Researcher: The target is a DUF5082 domain-containing protein from Roseomonas, possibly a single domain of it: MDRQIIAARIAVRRQQIILIEDRLVSACERAAGHGRPGHRPPEDRSEWNRSTWGRYLREAAAQEQKLGPQLRRLHAEIAQLEHLSALPLAA

The starting binder is a nanobody: QVQLQESGGGLVQAGGSLRLSCAASGRTDSVDIYGWFRKAPGKEREFVAAIEVSNGGTYYADSVKGRFAFSRDNAKNTVYLQMNSLKPEDTAVYYCVAPEEIRRSSGGSYLRFYWGQGTQVTVSS

Modelled complex:
């Protein structure tokens, strides 16, 4: 397989990873109460009450379960493409 | 980077007790929080409990508060979930988790979850 084609396929997957990570960050910020007036938890997590911790972990885990498999698949595909680019080329 | 191995599940009658263990290995020095989740048939995975490594603070879902106790052995990289007054609705596969915060250079962060393979808890009436 042409090394330029492999590089392009890796680049597409890295961009898809960025988009998924953007969604995960947004979900974690909402789970911590960002964007809800009067519900913002303290920035220092040692000051979080028990309901904030429970809500944060529950919502973050739910989003990671939705998006995590696709993210892991993309990383695995990149690793496979990187392995292909390391194989000797036949003359 | 963190491997988690649960143990201590089994079959128990309602009102009984079990103690779950979760042994952590690998890059455990970066783990800030350990947690337990459970998955019952026909239900989505739900949060059960968490413990903060630095101060030992514990946090529980309302459905288990007062019945379950989460603890950590500082010397062994092992966390425990003591489950008392068990009910049939506690029947589930219990998963140990170790959330890792991933900070992006572009700003913001999210959690990556390392999961154990789970241990079955069955509570008969």
């Amino acid at each position: 397989m042409d090394r330029q084609i492999i590089a392009a396929r890796i680049a597409v997957r890295r961009q898809q990873i960025i988009l998924i990570e953007d969604r995960l960050v947004s979900a974690c910020e909402r789970a911590a109460g960002h964007g809800r007036p009067g519900h913002r938890p303290p920035e220092d997590r040692s000051e979080w009450n028990r309901s904030t911790w429970g809500r944060y972990l529950r919502e973050a885990a739910a989003q990671e379960q939705k998006l995590g498999p696709q993210l892991r698949r993309l990383h695995a595909e990149i690793a496979q493409l990187e392995h292909l680019s390391a194989l000797p080329l036949a003359a | 980077q963190v491997q988690l191995q649960e143990s201590g599940g089994g079959l128990v009658q309602a009102g009984g007790s079990l103690r779950l263990s979760c042994a952590a290995s690998g890059r455990t020095d970066s783990v800030d929080i350990y947690g337990w989740f459970r998955k019952a048939p026909g239900k989505e995975r739900e949060f059960v409990a968490a413990i903060e490594v630095s101060n030992g603070g514990t946090y529980y879902a309302d459905s288990v508060k007062g019945r379950f106790a989460f603890s950590r052995d500082n010397a062994k990289n092992t966390v425990y979930l003591q489950m008392n007054s068990l009910k049939p609705e506690d029947t589930a596969v219990y998963y140990c988790v170790a959330p890792e915060e991933i900070r992006r250079s572009s700003g913001g962060s999210y959690l990556r979850f390392y999961w154990g393979q789970g241990t079955q808890v069955t509570v008969s009436s």

How does it sit?

Modeller: Across a helical surface. With each chain numbered sequentially, its CDR3 loop sets Arg104 and Tyr110 against target Glu21 and Val25, and Leu111 and Phe113 around target Ala60. Ile33 in CDR1, with Glu52 and Tyr59 in CDR2, meets target Trp53. All structures and binding effects here are computed, with no experimental test. Each step alters the parent, the best design so far.

Researcher: What about p.Pro99Ile/p.Ser106Arg, in CDR3?

Modeller: Pro99 grazes target Leu57, and Ser106 has no stable partner. The pair is superior by the score and becomes the parent. Ile99 still only grazes, while Arg106 forms a salt bridge with target Asp22. That charge pairing may explain the gain, though neither swap is tested alone.

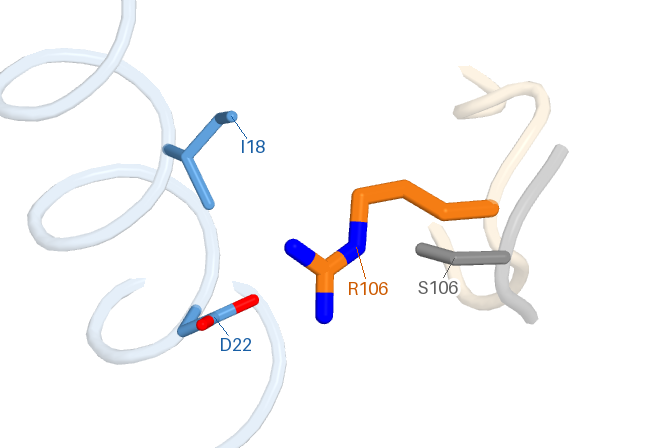
Binder p.Ser106Arg, old side chain gray and new orange, with target Ile18 and Asp22 in blue. Dashes in these pictures mark polar contacts in a single prediction; a bond that most other predictions lack is treated as absent in the text.

Researcher: And p.Tyr110Leu/p.Phe113Asp?

Modeller: Tyr110 hydrogen-bonds to target Glu21 and lies against target Leu24, Val25 and Leu71. Phe113 covers target Ala60, Ala61 and Glu64. The result is far inferior by the score, with no reliable placement. Leucine lacks the hydroxyl, and aspartate may repel target Glu64.

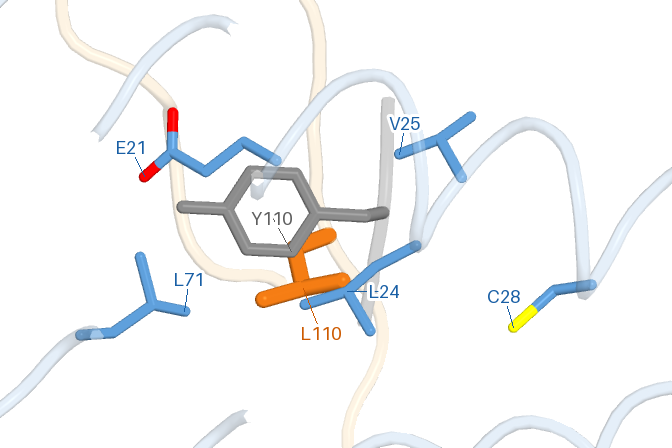
Binder p.Tyr110Leu beside target Glu21, Leu24, Val25 and Leu71.

Researcher: How does p.Ile33Phe/p.Glu52Ile/p.Asn55Asp/p.Phe113Thr fare?

Modeller: Ile33 touches target Trp53, Glu52 pairs with target Arg45, Asn55 brushes target Ser46, and Phe113 covers the target's two alanines. The score is about level, so the parent stays. Phe33 and Ile52 meet target Trp53, Asp55 is free, and Thr113 hydrogen-bonds to target Glu64. Gains and losses may cancel.

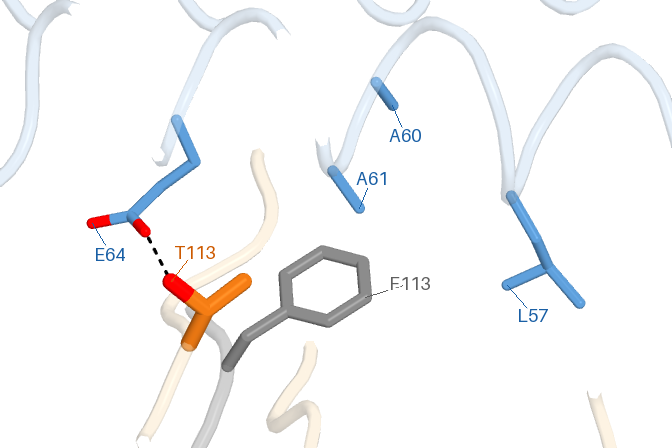
Binder p.Phe113Thr with target Ala60, Ala61 and Glu64.

Researcher: What of p.Glu101Tyr/p.Arg104His/p.Ser109Trp/p.Tyr110Asn?

Modeller: Glu101 and Arg104 form salt bridges with target Arg45 and Asp22 respectively, while Ser109 skims target Val25 beside Tyr110. By the score this is far inferior. No dependable pose emerges, plausibly because both charge pairs and the tyrosine's packing go together.

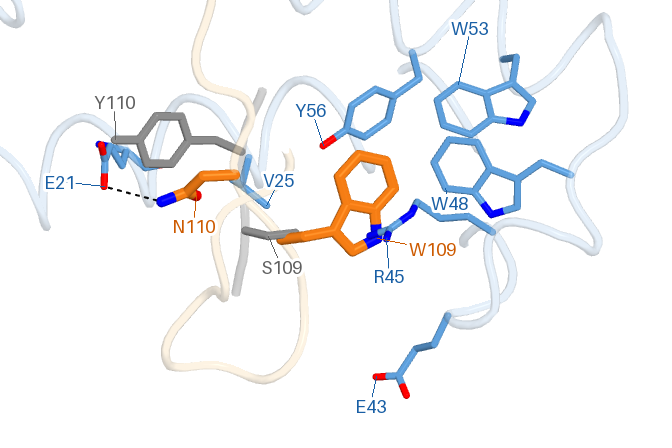
Binder p.Ser109Trp/p.Tyr110Asn with target Glu21, Val25 and Tyr56.

Researcher: And p.Arg106Gly/p.Leu111Gln?

Modeller: Arg106 pairs with target Asp22, and Leu111 rests on target Tyr56 and Ala60. This step is inferior by the score. Gln111 keeps both neighbours and hydrogen-bonds to that tyrosine, but Gly106 loses the salt bridge, which the new bond may not repay.

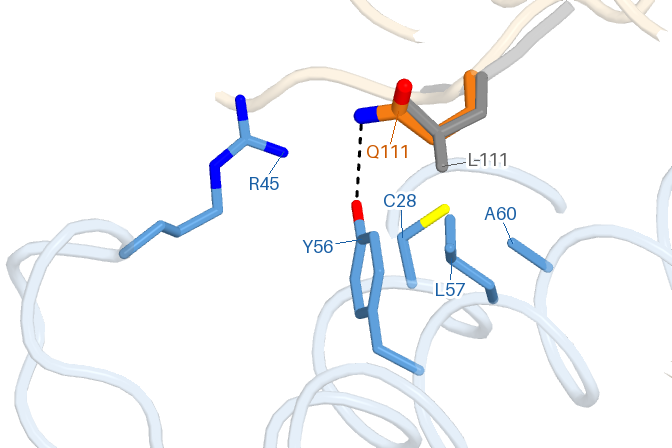
Binder p.Leu111Gln beside target Tyr56 and Ala60.

Researcher: What happens with p.Ile33Glu/p.Ala50Met/p.Asn55Leu/p.Phe113Val?

Modeller: Ile33 meets target Trp53 and Phe113 the target alanines. In CDR2, Ala50 and Asn55 graze target Leu57 and Ser46. The variant is inferior by the score. The binder shifts, and of the new residues only Val113 holds steady contact. Glutamate probably suits the tryptophan's nonpolar face poorly.

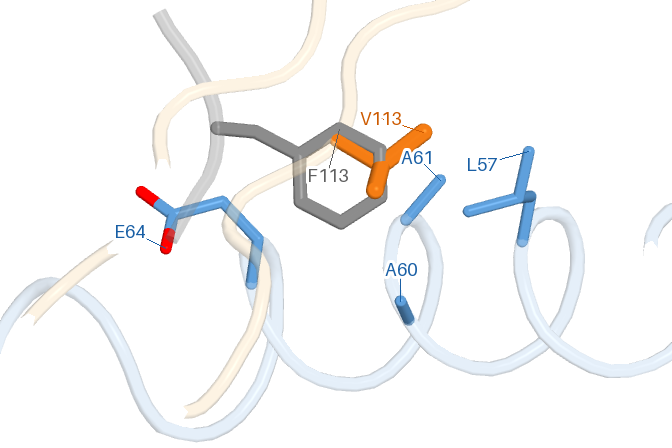
Binder p.Phe113Val with target Leu57, Ala60 and Ala61.

Researcher: And p.Tyr59Lys/p.Ser109Val/p.Tyr110Ile/p.Arg112Ser?

Modeller: Tyr59 lies on target Trp53, Tyr110 bonds to target Glu21, and Ser109 and Arg112 brush target Val25 and Glu64. It comes out far inferior by the score. Lys59 still reaches the tryptophan, but Ile110 loses the hydrogen bond along with target Leu24 and Leu71, a likely cost of its shorter, nonpolar side chain.

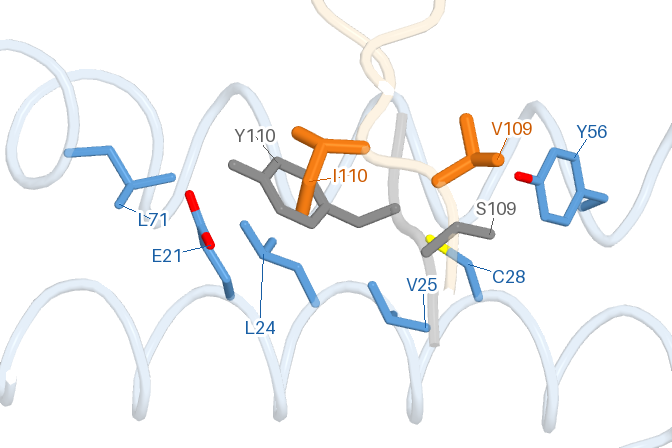
Binder p.Ser109Val/p.Tyr110Ile with target Glu21, Val25 and Leu71.

Researcher: How about p.Ile99Val/p.Ser109Ala?

Modeller: Ile99 lightly touches target Leu57, and Ser109 target Val25 and Cys28. The score is essentially unchanged, and the parent stands. Val99 loses its contact while Ala109 keeps serine's, suggesting that these small trims remove little of value.

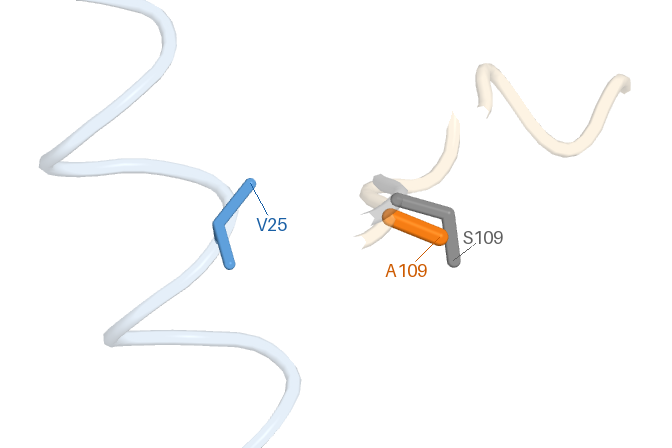
Binder p.Ser109Ala near target Val25.

Researcher: And p.Ala50Leu/p.Tyr59Arg/p.Arg104Lys/p.Phe113Trp?

Modeller: In order, the old residues graze target Leu57, lean on target Trp53, pair with target Asp22 and cover the target alanines. The combination is far inferior by the score and cannot be placed with confidence. Extra bulk at binder positions 50 and 113 might crowd the helix.

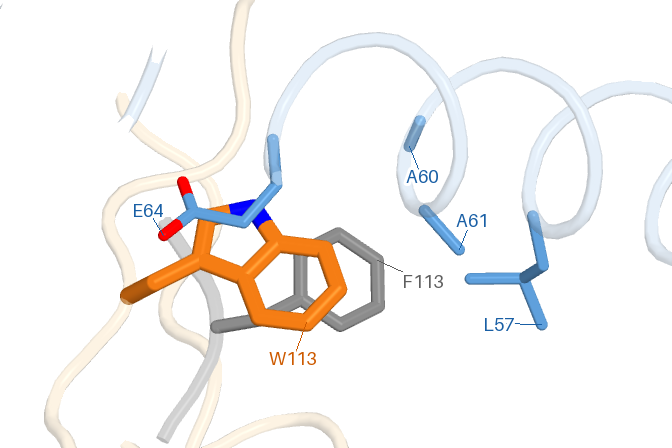
Binder p.Phe113Trp with target Ala60, Ala61 and Glu64.

Researcher: What about p.Gly57Ser/p.Arg104Ser/p.Ser105Thr/p.Ser109Tyr?

Modeller: Gly57, in CDR2, and Ser105 lack steady partners. Arg104 meets target Glu21, Asp22 and Val25, and Ser109 skims target Val25 and Cys28. Superior by the score, this becomes the parent. Ser104 keeps only target Glu21, while Thr105 rests on target Ile18 and hydrogen-bonds to that glutamate, including through the backbone. Ser57 and Tyr109 add no contacts, so the likeliest explanation is that a smaller neighbour lets threonine settle in.

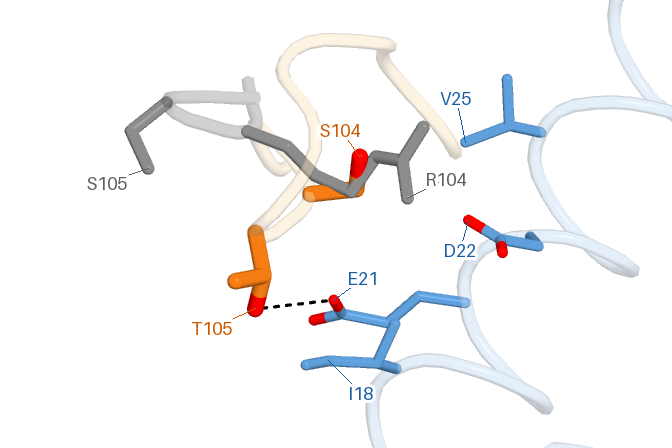
Binder p.Arg104Ser/p.Ser105Thr beside target Ile18, Glu21 and Asp22.

Researcher: And p.Ala50Trp/p.Tyr110Ile?

Modeller: Ala50 just reaches target Leu57, while Tyr110 spans target Glu21 and the adjoining nonpolar patch. This step is far inferior by the score. Trp50 presses on that leucine, the pose moves, and Ile110 keeps only packing against the glutamate. Binder framework residues Phe37 and Phe47 leave target Leu57, perhaps displaced by tryptophan's bulk.

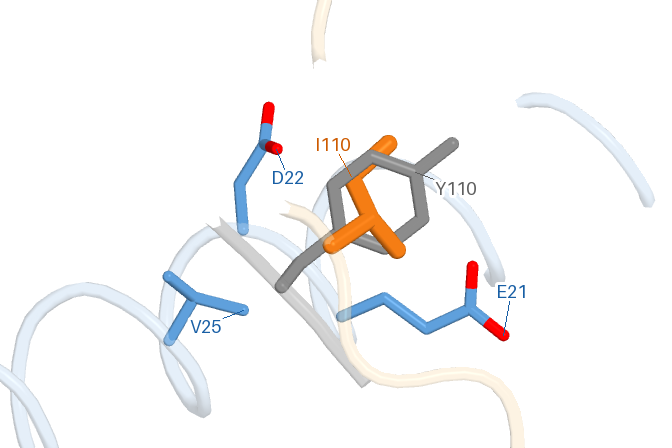
Binder p.Tyr110Ile near target Glu21 and Val25, with the old binder overlaid on the new pose.

Researcher: What does p.Tyr59Leu/p.Ile99Gly do?

Modeller: Tyr59 contacts target Trp53, and Ile99 now sits against target Leu57. By the score, the pair is inferior. Leu59 keeps the tryptophan and adds target Arg50, but Gly99 makes no stable contact. Lost packing and a looser loop could both contribute.

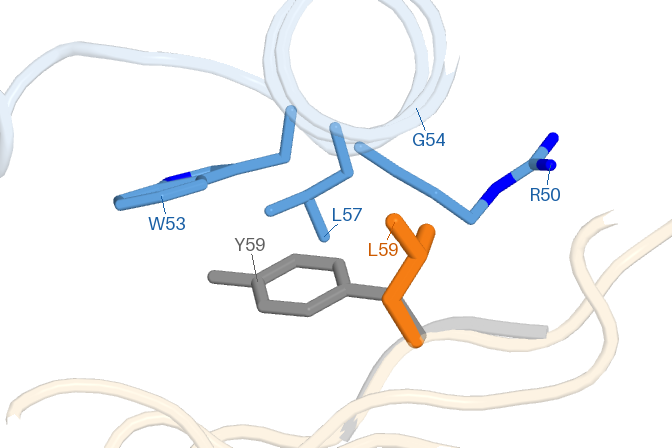
Binder p.Tyr59Leu near target Arg50 and Trp53, with the old binder overlaid on the new pose.

Researcher: And p.Gly108Val/p.Tyr110Leu?

Modeller: Gly108 brushes target Val25, part of the patch under Tyr110. The design is far inferior by the score, and its placement is uncertain. Losing the ring and hydroxyl probably hurts, and valine may also strain the loop.

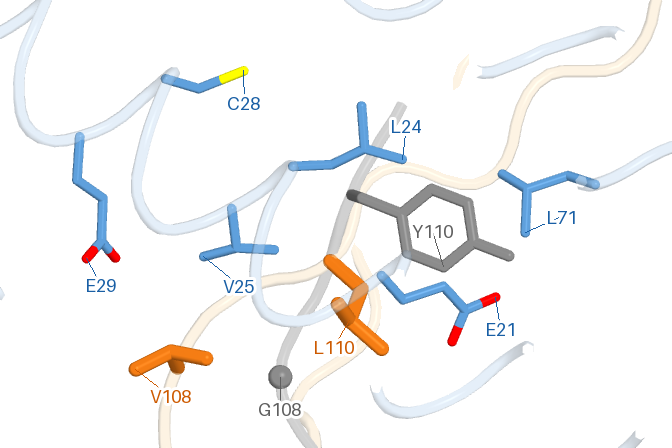
Binder p.Gly108Val/p.Tyr110Leu with target Glu21, Leu24 and Val25.

Researcher: How does p.Ser104Arg/p.Arg106Gln compare?

Modeller: Ser104 touches target Glu21, and Arg106 holds target Ile18 and Asp22. It is inferior by the score. Arg104 bridges to both acids, yet Gln106 only grazes the isoleucine, and binder Thr105 loses its packing and backbone bond. The new salt bridges seem not to offset what neighbouring residues give up.

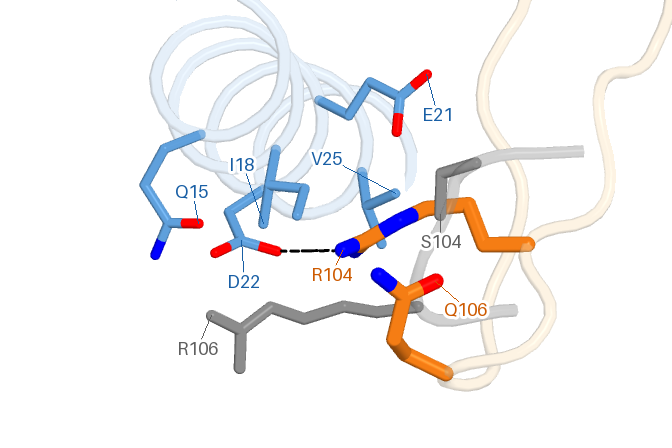
Binder p.Ser104Arg/p.Arg106Gln beside target Ile18, Glu21 and Asp22.

Researcher: And p.Tyr59Asn/p.Ser104Ala/p.Gly108Asp/p.Tyr110Gln?

Modeller: Tyr59 meets target Trp53, Ser104 and Tyr110 meet target Glu21, and Gly108 skims target Val25. These swaps are far inferior by the score, leaving no trustworthy pose. Removing two rings while adding negative charge near an acidic helix may be responsible.

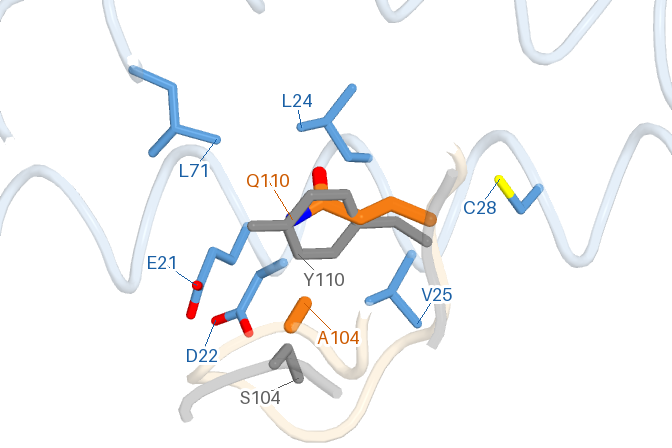
Binder p.Ser104Ala/p.Tyr110Gln, superimposed on the parent's pose, with target Glu21 and Val25.

Researcher: What of p.Tyr59Trp/p.Arg106Ile/p.Gly108Arg/p.Tyr109Trp?

Modeller: Tyr59 rests on target Trp53, Arg106 holds target Ile18 and Asp22, and the other two graze target Val25. The outcome is inferior by the score. Trp59 keeps its partner, Arg108 bridges to target Asp22 and Glu29, and Trp109 reaches target Arg40 and Pro41. However, Ile106 disengages and binder Ile99 loses its packing, which may outweigh those additions.

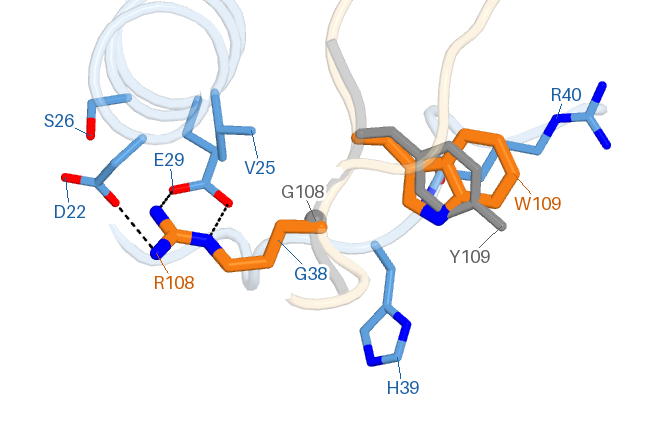
Binder p.Gly108Arg/p.Tyr109Trp with target Asp22, Glu29 and Arg40.

Researcher: And p.Tyr110Glu/p.Leu111Ser?

Modeller: Tyr110 bonds to target Glu21, and Leu111 lies against target Tyr56 and Ala60. The pair proves far inferior by the score, without a credible pose. Both swaps strip away nonpolar surface, and the two glutamates may repel.

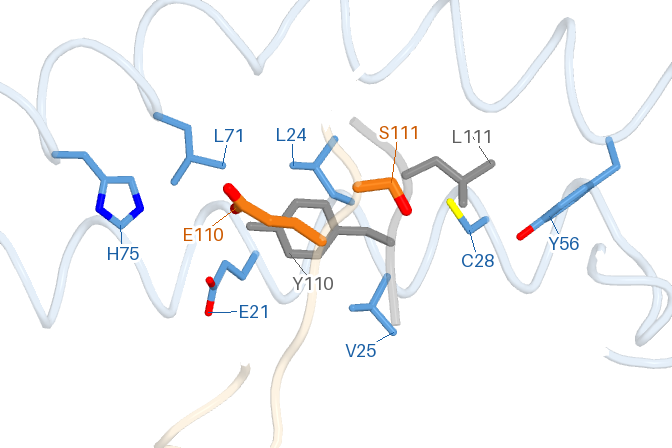
Binder p.Tyr110Glu/p.Leu111Ser, superimposed on the parent's pose, with target Glu21 and Tyr56.

Researcher: How about p.Glu101Arg/p.Ser104Tyr/p.Leu111Asn/p.Arg112Asn?

Modeller: Glu101 now has no steady partner. Ser104 touches target Glu21, Leu111 target Tyr56 and Ala60, and Arg112 faintly target Glu64. This is far inferior by the score. The pose is too doubtful for contacts to explain why, though retaining binder Tyr110 evidently does not suffice.

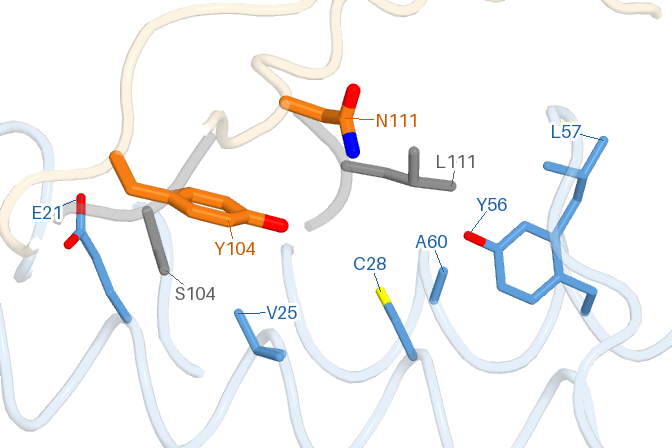
Binder p.Ser104Tyr/p.Leu111Asn, superimposed on the parent's pose, with target Glu21, Tyr56 and Ala60.

Researcher: And p.Tyr110Asn/p.Phe113His?

Modeller: Tyr110 covers the patch around target Val25, and Phe113 the target alanines. By the score, the step is far inferior. No convincing arrangement appears, possibly because both nonpolar patches receive more polar partners.

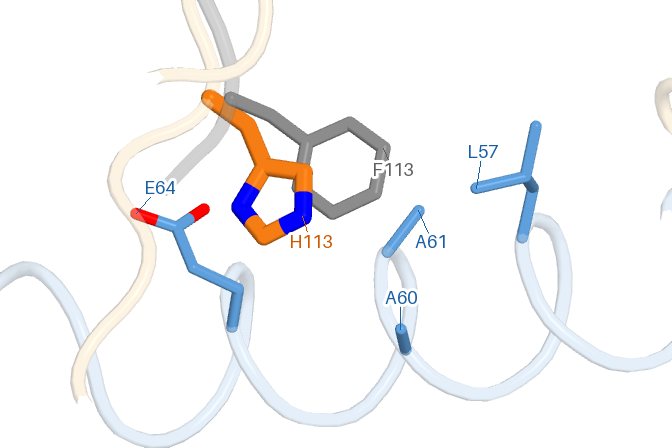
Binder p.Phe113His, superimposed on the parent's pose, with target Ala60, Ala61 and Glu64.

Researcher: Which design is best overall?

Modeller: The one carrying p.Gly57Ser/p.Pro99Ile/p.Arg104Ser/p.Ser105Thr/p.Ser106Arg/p.Ser109Tyr. It is far superior to the start by the score, with a moderately confident predicted interface. Its sequence is: QVQLQESGGGLVQAGGSLRLSCAASGRTDSVDIYGWFRKAPGKEREFVAAIEVSNGSTYYADSVKGRFAFSRDNAKNTVYLQMNSLKPEDTAVYYCVAIEEIRSTRGGYYLRFYWGQGTQVTVSS

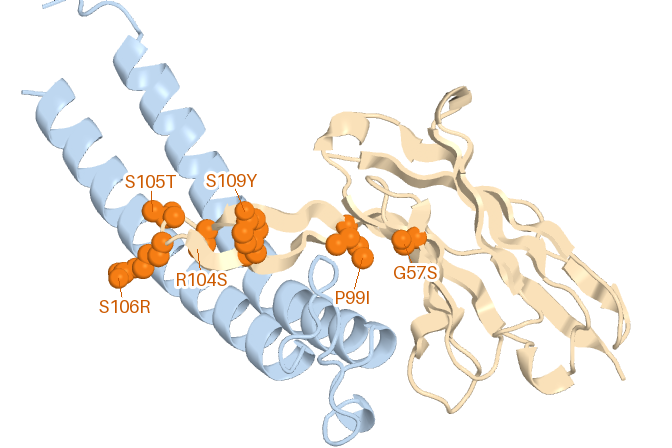
The final complex, target pale blue and binder pale orange, with side chains that differ from the start as orange spheres.

Researcher: What does this target want from a binder?

Modeller: Since swaps always come in groups, each position's role is inferred. The predictions most consistently favor binder Tyr110, which offers a ring to target Leu24, Val25 and Leu71 and a hydrogen bond to target Glu21. Nearby, they favor a small Ser104, a hydrogen-bonding Thr105 and a positive Arg106 facing target Asp22.

Elsewhere they favor nonpolar packing: Ile33 and Tyr59 on target Trp53, Phe37, Phe47 and Ile99 on target Leu57, and Leu111 and Phe113 around target Ala60. Binder Val99 and Thr113 are each tolerated in one combination. The predictions disfavor designs that replace Tyr110, make Leu111 polar, enlarge Ala50 or trade Arg106 for salt bridges elsewhere in the loop.